Our target is the dihydrolipoyllysine-residue acetyltransferase component of the pyruvate dehydrogenase complex, from Actinomycetes.

Here is its sequence: MSGAENTVDIHVPDFGHGLTDALVVEWLVSVGDVVERGDVVAVLETDKSSVELMAERAGTVVEIVVGARSITTSGSVLYKLDERR

And here is our starting minibinder: SLRHMSKRALARRLREHRRRMPRIHRLLRELEEAVEAGDYDRAAEILERLVEAAAEPSDILFVIFILEKLMEKYPEKEEFARQAEEVIAYLRAQ

The two are predicted to dock like this:
């Protein structure tokens, strides 16, 4: 695992439409998994729609901060990646 | 423990989730419209359909989550608050 300099906090995205909260339904990745840009990492539900959350950058999953079946809010840290290879 | 599910089993669960959710979202939208209009007979009917549609534990949590948000959005709709609290208590007992 790299040091803190390569660890990136991935925040809950802005879902638009004034939506601030979502239920994390399921994680499709686990700590230690390598993800690529475009990989679906989780399914979230908002009051307007289902969101298949995609990785916007490549890396190794270091931490899942908000677990499955938990509520999260826009702007919160959702999970962490290590971008170093 | 649950992390050992195969990729195929996970994909199937996600497809089934996608299949169920449009109806739940539609019912929730219709519920909000009924609450805004003060049509509590209609709201009660929709709440019954939501209970029937919430087939999986994640559906139940999602319905509770949205009902609580609707109660916060319409604090003046006291009859809806009573209806929603009853449904939430029922769903949590499942």
């Amino acid at each position: 695992m790299s040091g803190a300099e390569n660890t990136v906090d991935i925040h809950v995205p802005d879902f638009g439409h004034g939506l601030t909260d979502a239920l994390v339904v399921e994680w499709l990745v686990s700590v230690g998994d390598v993800v690529e840009r475009g990989d679906v990492v989780a399914v979230l539900e908002t009051d307007k729609s289902s969101v298949e959350l995609m990785a916007e950058r490549a890396g190794t999953v270091v931490e899942i901060v908000v677990g499955a079946r938990s509520i999260t809010t826009s702007g919160s840290v959702l999970y962490k990646l290590d971008e170093r290879r | 423990s649950l992390r050992h599910m195969s990729k195929r089993a996970l994909a199937r669960r996600l497809r089934e989730h996608r299949r169920r959710m449009p109806r739940i979202h539609r019912l929730l939208r219709e519920l909000e419209e009924a609450v805004e209009a003060g049509d509590y007979d209609r709201a009660a009917e929709i709440l019954e359909r939501l209970v029937e549609a919430a087939a999986e534990p994640s559906d139940i949590l999602f319905v509770i989550f949205i009902l609580e948000k609707l109660m916060e959005k319409y604090p003046e709709k006291e009859e809806f608050a009573r209806q929603a609290e009853e449904v939430i208590a029922y769903l949590r007992a499942q």

Every structure and binding outcome you will meet here is computed, and none is measured.

## Step 1: Positions 57, 62 and 69

Basically, editing the binder with p.Pro57Asp, p.Phe62Ser and p.Lys69Tyr pushes predicted binding sharply downward. The variant cannot be placed reliably, so we have only the old contacts. Binder Pro57 grazes target Arg69, binder Phe62 rests on target Glu45 and Thr46, and binder Lys69 forms a salt bridge with target Asp21. Losing the ring or the charge could hurt. The starting design remains the current lead.

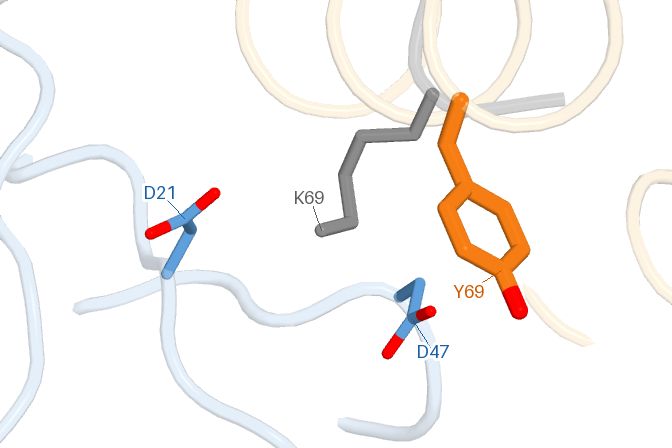
Here p.Lys69Tyr is overlaid on the earlier pose near target Asp21 and Asp47, with the old side chain gray, the new one orange and target residues blue. Dashes in these pictures mark polar contacts in a single prediction; a bond that most other predictions lack is treated as absent in the text.

## Step 2: Positions 3, 10 and 61

Following p.Arg3Ala, p.Leu10Lys and p.Leu61Asp, the target is predicted to be bound far better than by the current lead. In the binder's third helix, Leu61 merely leans on target Arg69, whereas aspartate pairs with its charge and also meets target Leu23. Binder Lys10 settles against target Leu28, while position 3 stays peripheral. The salt bridge is an appealing explanation, though it is not tested alone. We carry all three edits forward.

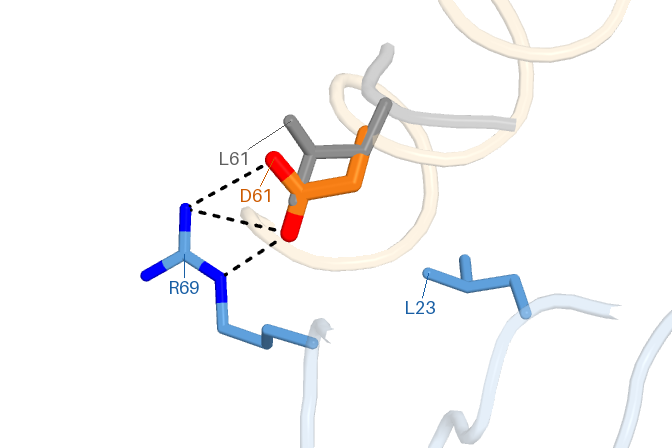
This is p.Leu61Asp beside target Leu23 and Arg69.

## Step 3: Position 69

The edit is p.Lys69Asn, and the modelled hold on the target is far looser. In the current lead, binder Lys69 forms salt bridges with target Asp21 and Asp47. Asparagine, shorter and neutral, keeps no lasting contact, which suggests that this acidic patch wants a positive charge with some reach.

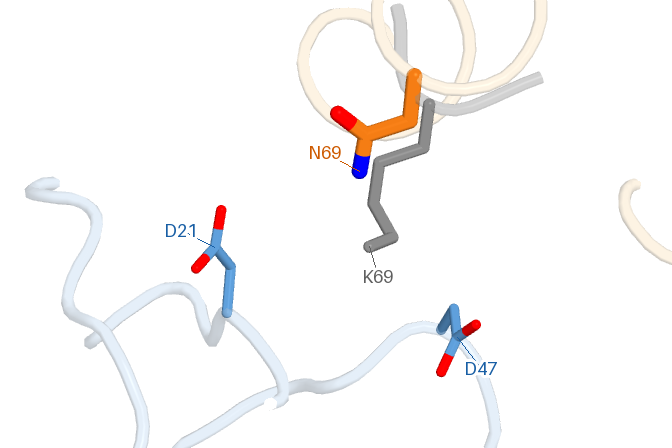
We see p.Lys69Asn with target Asp21 and Asp47.

## Step 4: Positions 61 and 66

Under p.Asp61Glu and p.Ile66Lys, the interface is expected to become much weaker. Binder Glu61 still pairs with target Arg69 but loses target Leu23. At binder position 66, packing against target Asp47 gives way to a salt bridge. The charges look complementary, yet packing is lost elsewhere too, so perhaps the longer side chains spoil the fit.

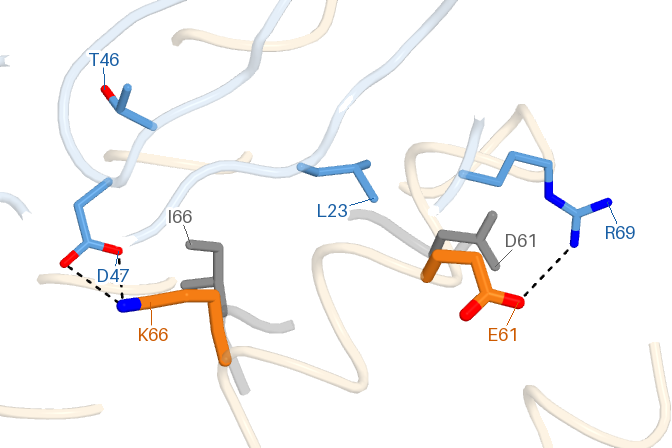
Here are p.Asp61Glu and p.Ile66Lys among target Leu23, Thr46, Asp47 and Arg69.

## Step 5: Positions 3, 10 and 65

The outcome of p.Ala3Ser, p.Lys10Ser and p.Phe65Tyr is a predicted loss of binding. Binder Ser3 makes no stable contact, but binder Ser10 gains a hydrogen bond to the backbone of target Leu28. Binder Tyr65 hydrogen-bonds to target Asp21, where phenylalanine simply packs. Meanwhile, binder Lys69 loses its packing against target Asp47. The new bonds may not repay the cost of taking hydroxyl groups out of water.

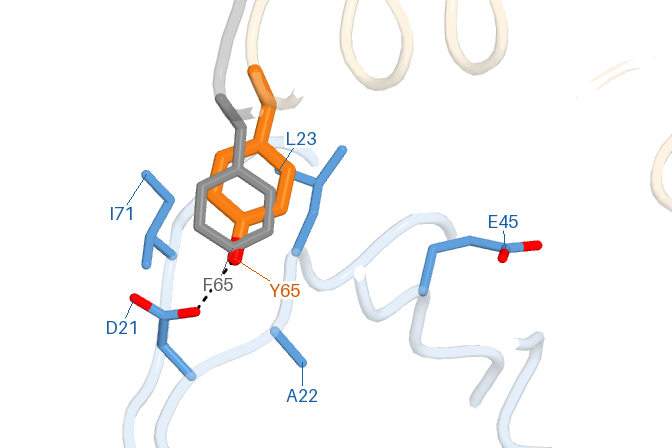
This view shows p.Phe65Tyr with target Asp21, Ala22, Leu23 and Ile71.

## Step 6: Position 25

Once p.His25Asn is made, the binder is predicted to grip far more loosely than the current lead does. From the binder's first helix, His25 hydrogen-bonds to target Glu45 and lies against target Lys48 and Ser49. Asparagine keeps none of this, probably because it lacks the ring's reach and surface.

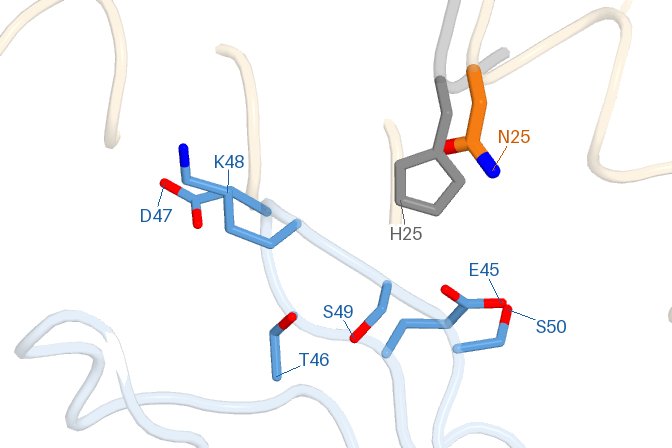
Here is p.His25Asn near target Glu45, Lys48 and Ser49.

## Step 7: Position 69

Basically, p.Lys69Ile pushes computed binding steeply downward. No trustworthy bound arrangement emerges, but isoleucine cannot replace the lysine's salt bridges to target Asp21 and Asp47. As with asparagine, the missing charge is the likely cause.

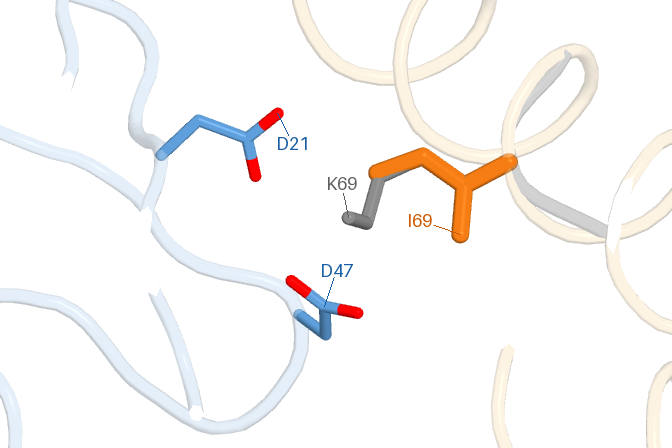
We see p.Lys69Ile superimposed on the earlier pose, by target Asp21 and Asp47.

## Step 8: Positions 10, 17 and 62

Following p.Lys10Leu, p.His17Tyr and p.Phe62Tyr, we expect the target to be bound far worse. The variant's placement is uncertain. In the current lead, binder Lys10 touches target Leu28, and binder His17 and Phe62 both meet target Glu45, the histidine with a hydrogen bond. Two tyrosines might crowd that glutamate, but we cannot separate the edits.

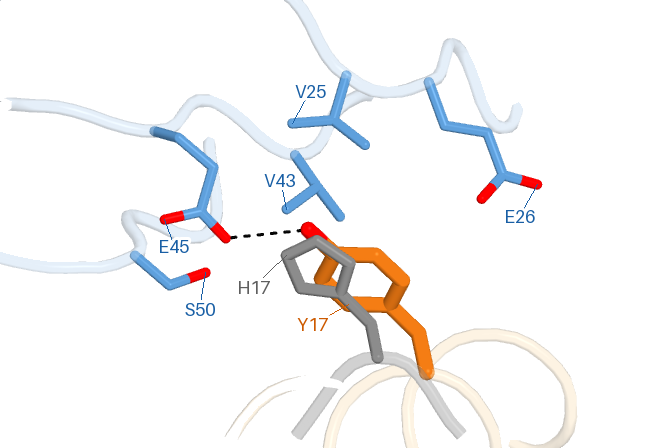
This is p.His17Tyr with target Val25, Val43 and Glu45.

## Step 9: Positions 13, 66 and 69

The edits are p.Arg13Val, p.Ile66Gln and p.Lys69Ile, and the predicted hold is far looser. We get no dependable complex. The original binder residues supply salt bridges to target Glu26, Asp21 and Asp47, plus packing against that last aspartate. Since p.Lys69Ile is so costly alone, we learn little about its companions.

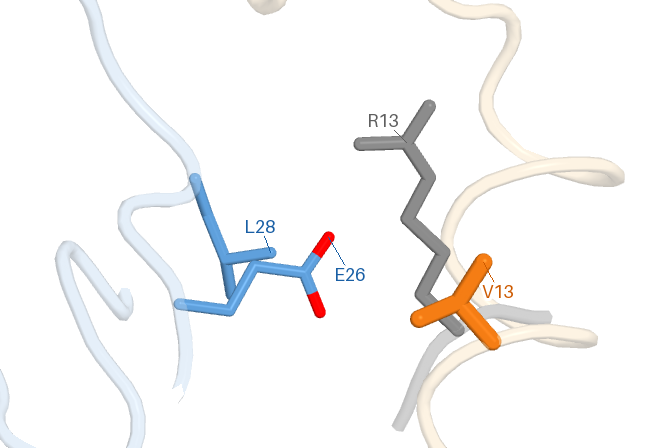
Here p.Arg13Val is laid onto the earlier pose near target Glu26 and Leu28.

## Step 10: Positions 62 and 69

Under p.Phe62Ile and p.Lys69Ala, the modelled interface becomes weaker. Binder Ile62 keeps target Glu45 and trades target Thr46 for Val25. Binder Ala69 loses the salt bridges, and binder His17 loses its hydrogen bond. New packing by binder His25 and Phe65 may explain why the drop is milder than with other replacements of Lys69.

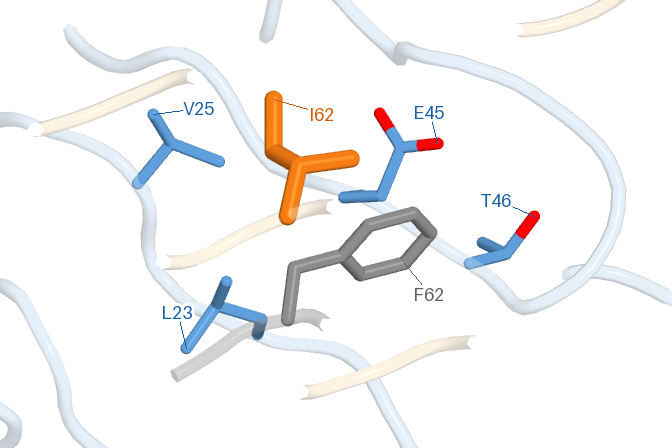
We see p.Phe62Ile among target Leu23, Val25, Glu45 and Thr46.

## Step 11: Positions 14, 17 and 61

The outcome of p.Leu14Tyr, p.His17Met and p.Asp61Gln is a large loss of predicted binding. Without a reliable structure, we can only list suspects. Tyrosine adds bulk where binder Leu14 nestles against target Leu28, Val40 and Glu52. Methionine cannot donate a hydrogen bond to target Glu45, and glutamine offers target Arg69 no charge.

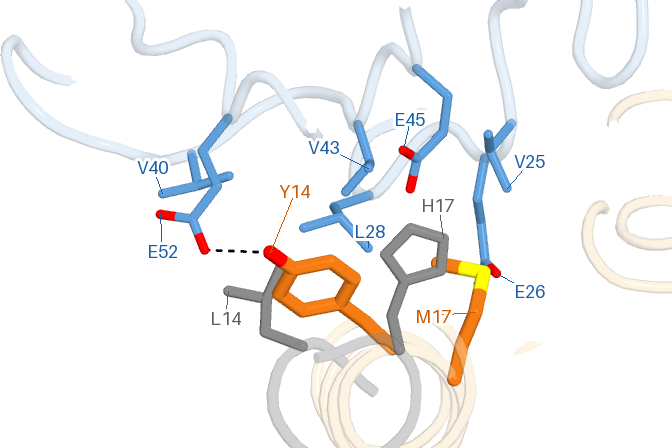
Here are p.Leu14Tyr and p.His17Met with target Leu28, Val40, Glu45 and Glu52.

## Step 12: Positions 22 and 68

Once p.Pro22Ala and p.Glu68Asn are made, the binder is expected to grip more tightly. Neither position holds a steady contact before or after, so local contacts don't explain this. Elsewhere some packing is lost, but binder Leu2 now lies against target Glu26 and Leu28 and makes a backbone-to-backbone hydrogen bond with target Trp27. Removing a proline may let the first helix settle differently, though that is conjecture. Both edits join the current lead.

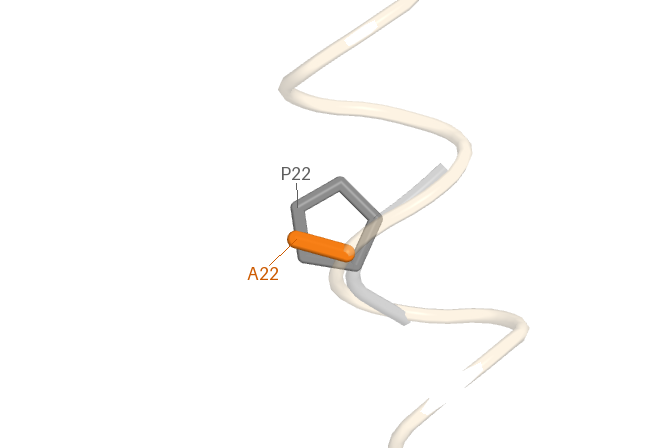
This is p.Pro22Ala, with no target residue near enough to draw.

## Step 13: Position 2

Basically, p.Leu2Pro pushes predicted binding downward. In the binder's opening loop, proline only brushes target Ser30, and the backbone bond to target Trp27 disappears, along with neighboring contacts. Proline has a restricted backbone and no amide hydrogen, so it probably pairs poorly with the target's strand.

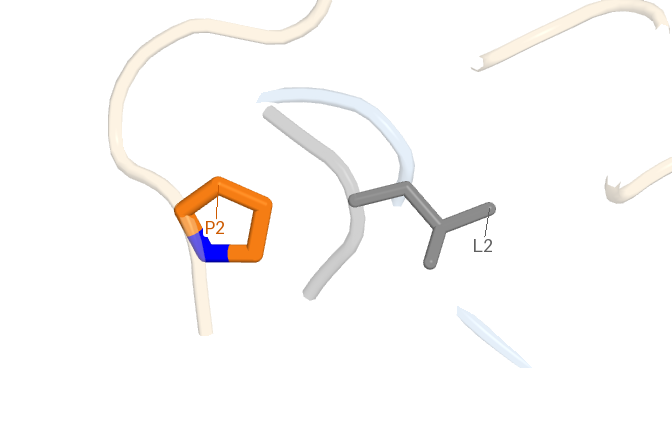
We see p.Leu2Pro with the old binder overlaid on the new pose and no target residue close enough to draw.

## Step 14: Position 13

Following p.Arg13Trp, the target is predicted to be bound better than by the current lead. Binder Arg13 forms a salt bridge with target Glu26, whereas tryptophan lies against that same residue. Binder Leu14 also regains target Glu52, and binder Phe62 reaches target Leu23. A broad ring seems worth more here than a charge pair. We keep this edit.

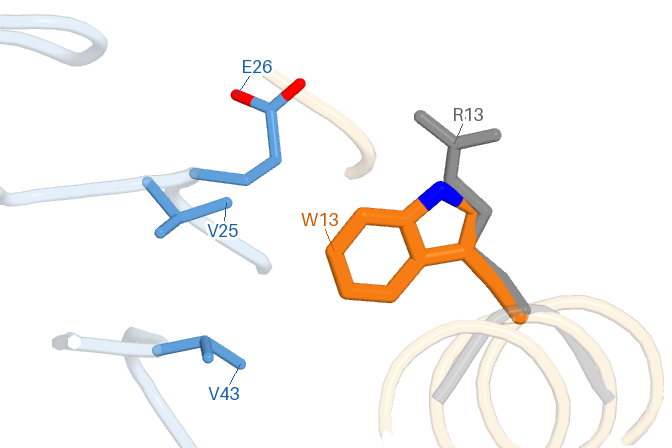
Here is p.Arg13Trp beside target Val25, Glu26 and Val43.

## Step 15: Position 21

The edit is p.Met21Asn, and the computed hold is far looser. Binder Met21 rests against target Glu45. Asparagine hydrogen-bonds to it instead, while binder His17 loses target Val25 and binder Asp61 loses target Leu23. Apparently the flexible, nonpolar cover matters more than another polar partner.

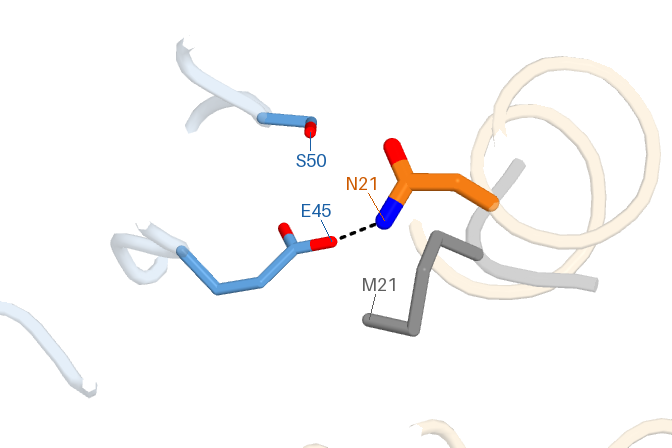
This view shows p.Met21Asn with target Glu45 and Ser50.

## Step 16: Positions 2, 21 and 61

Under p.Leu2Phe, p.Met21Lys and p.Asp61Trp, the interface is predicted to become much weaker. Binder Phe2 touches target Leu28 but lacks the backbone bond to target Trp27. Binder Lys21 meets target Glu45 without forming a salt bridge. Binder Trp61 stays against target Arg69 but gives up the charge pair and target Leu23. Any of these could contribute.

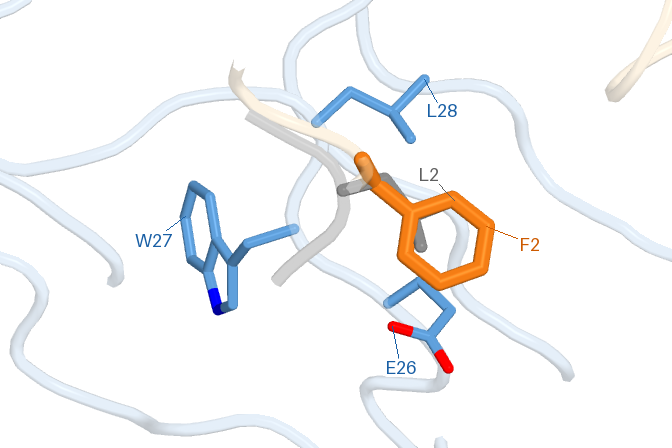
We see p.Leu2Phe near target Glu26, Trp27 and Leu28.

## Step 17: Positions 18, 25 and 69

The outcome of p.Arg18Asn, p.His25Gln and p.Lys69Tyr is a large loss of modelled binding. We cannot tell where this variant sits. All three original binder residues engage target acids: Arg18 pairs with Glu52, His25 with Glu45, and Lys69 with Asp21 and Asp47. Disturbing them together plausibly removes too many anchors.

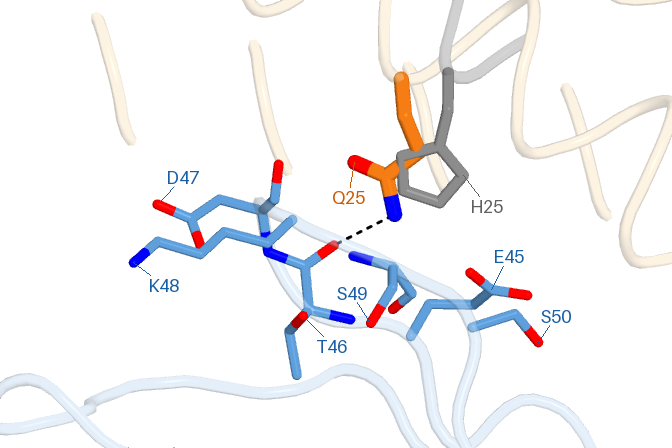
Here is p.His25Gln with target Glu45, Lys48 and Ser49.

## What the predictions favor

The best design overall comes from step 14 and is predicted to bind far better than the start. It carries p.Arg3Ala, p.Leu10Lys, p.Arg13Trp, p.Pro22Ala, p.Leu61Asp and p.Glu68Asn.

Here is its sequence: SLAHMSKRAKARWLREHRRRMARIHRLLRELEEAVEAGDYDRAAEILERLVEAAAEPSDIDFVIFILNKLMEKYPEKEEFARQAEEVIAYLRAQ

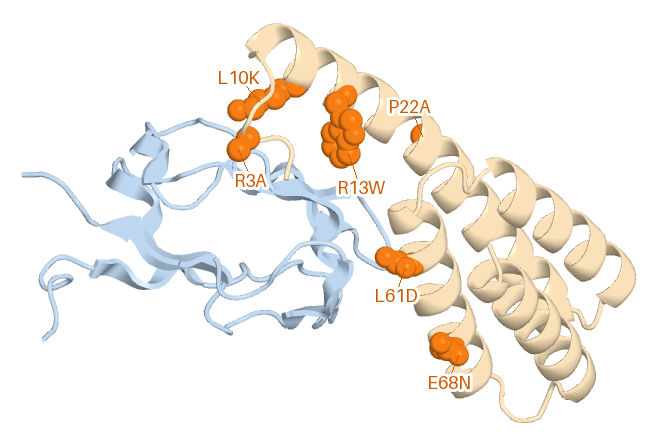
The whole final complex has the target in pale blue, the binder in pale orange and side chains that differ from the start as orange spheres.

So what does this target want? In the binder's third helix, the predictions favor lysine at 69, between target Asp21 and Asp47. They also lean toward a short acid at 61 facing target Arg69, phenylalanines at 62 and 65, and isoleucine at 66, though that evidence comes from combined edits.

In the binder's first helix, they favor His25 and nonpolar Met21 around target Glu45, and tryptophan at 13 against target Glu26. Binder Lys10, Leu14, His17 and Arg18 complete that face, but none is tested alone. The binder's opening loop does best with a backbone at position 2 that can pair with target Trp27.

They argue against removing the charge at binder position 69, shortening 21 or 25 to asparagine, and putting proline at 2. And an extra hydrogen bond or salt bridge is no guarantee of better predicted binding, especially when packing is lost along the way.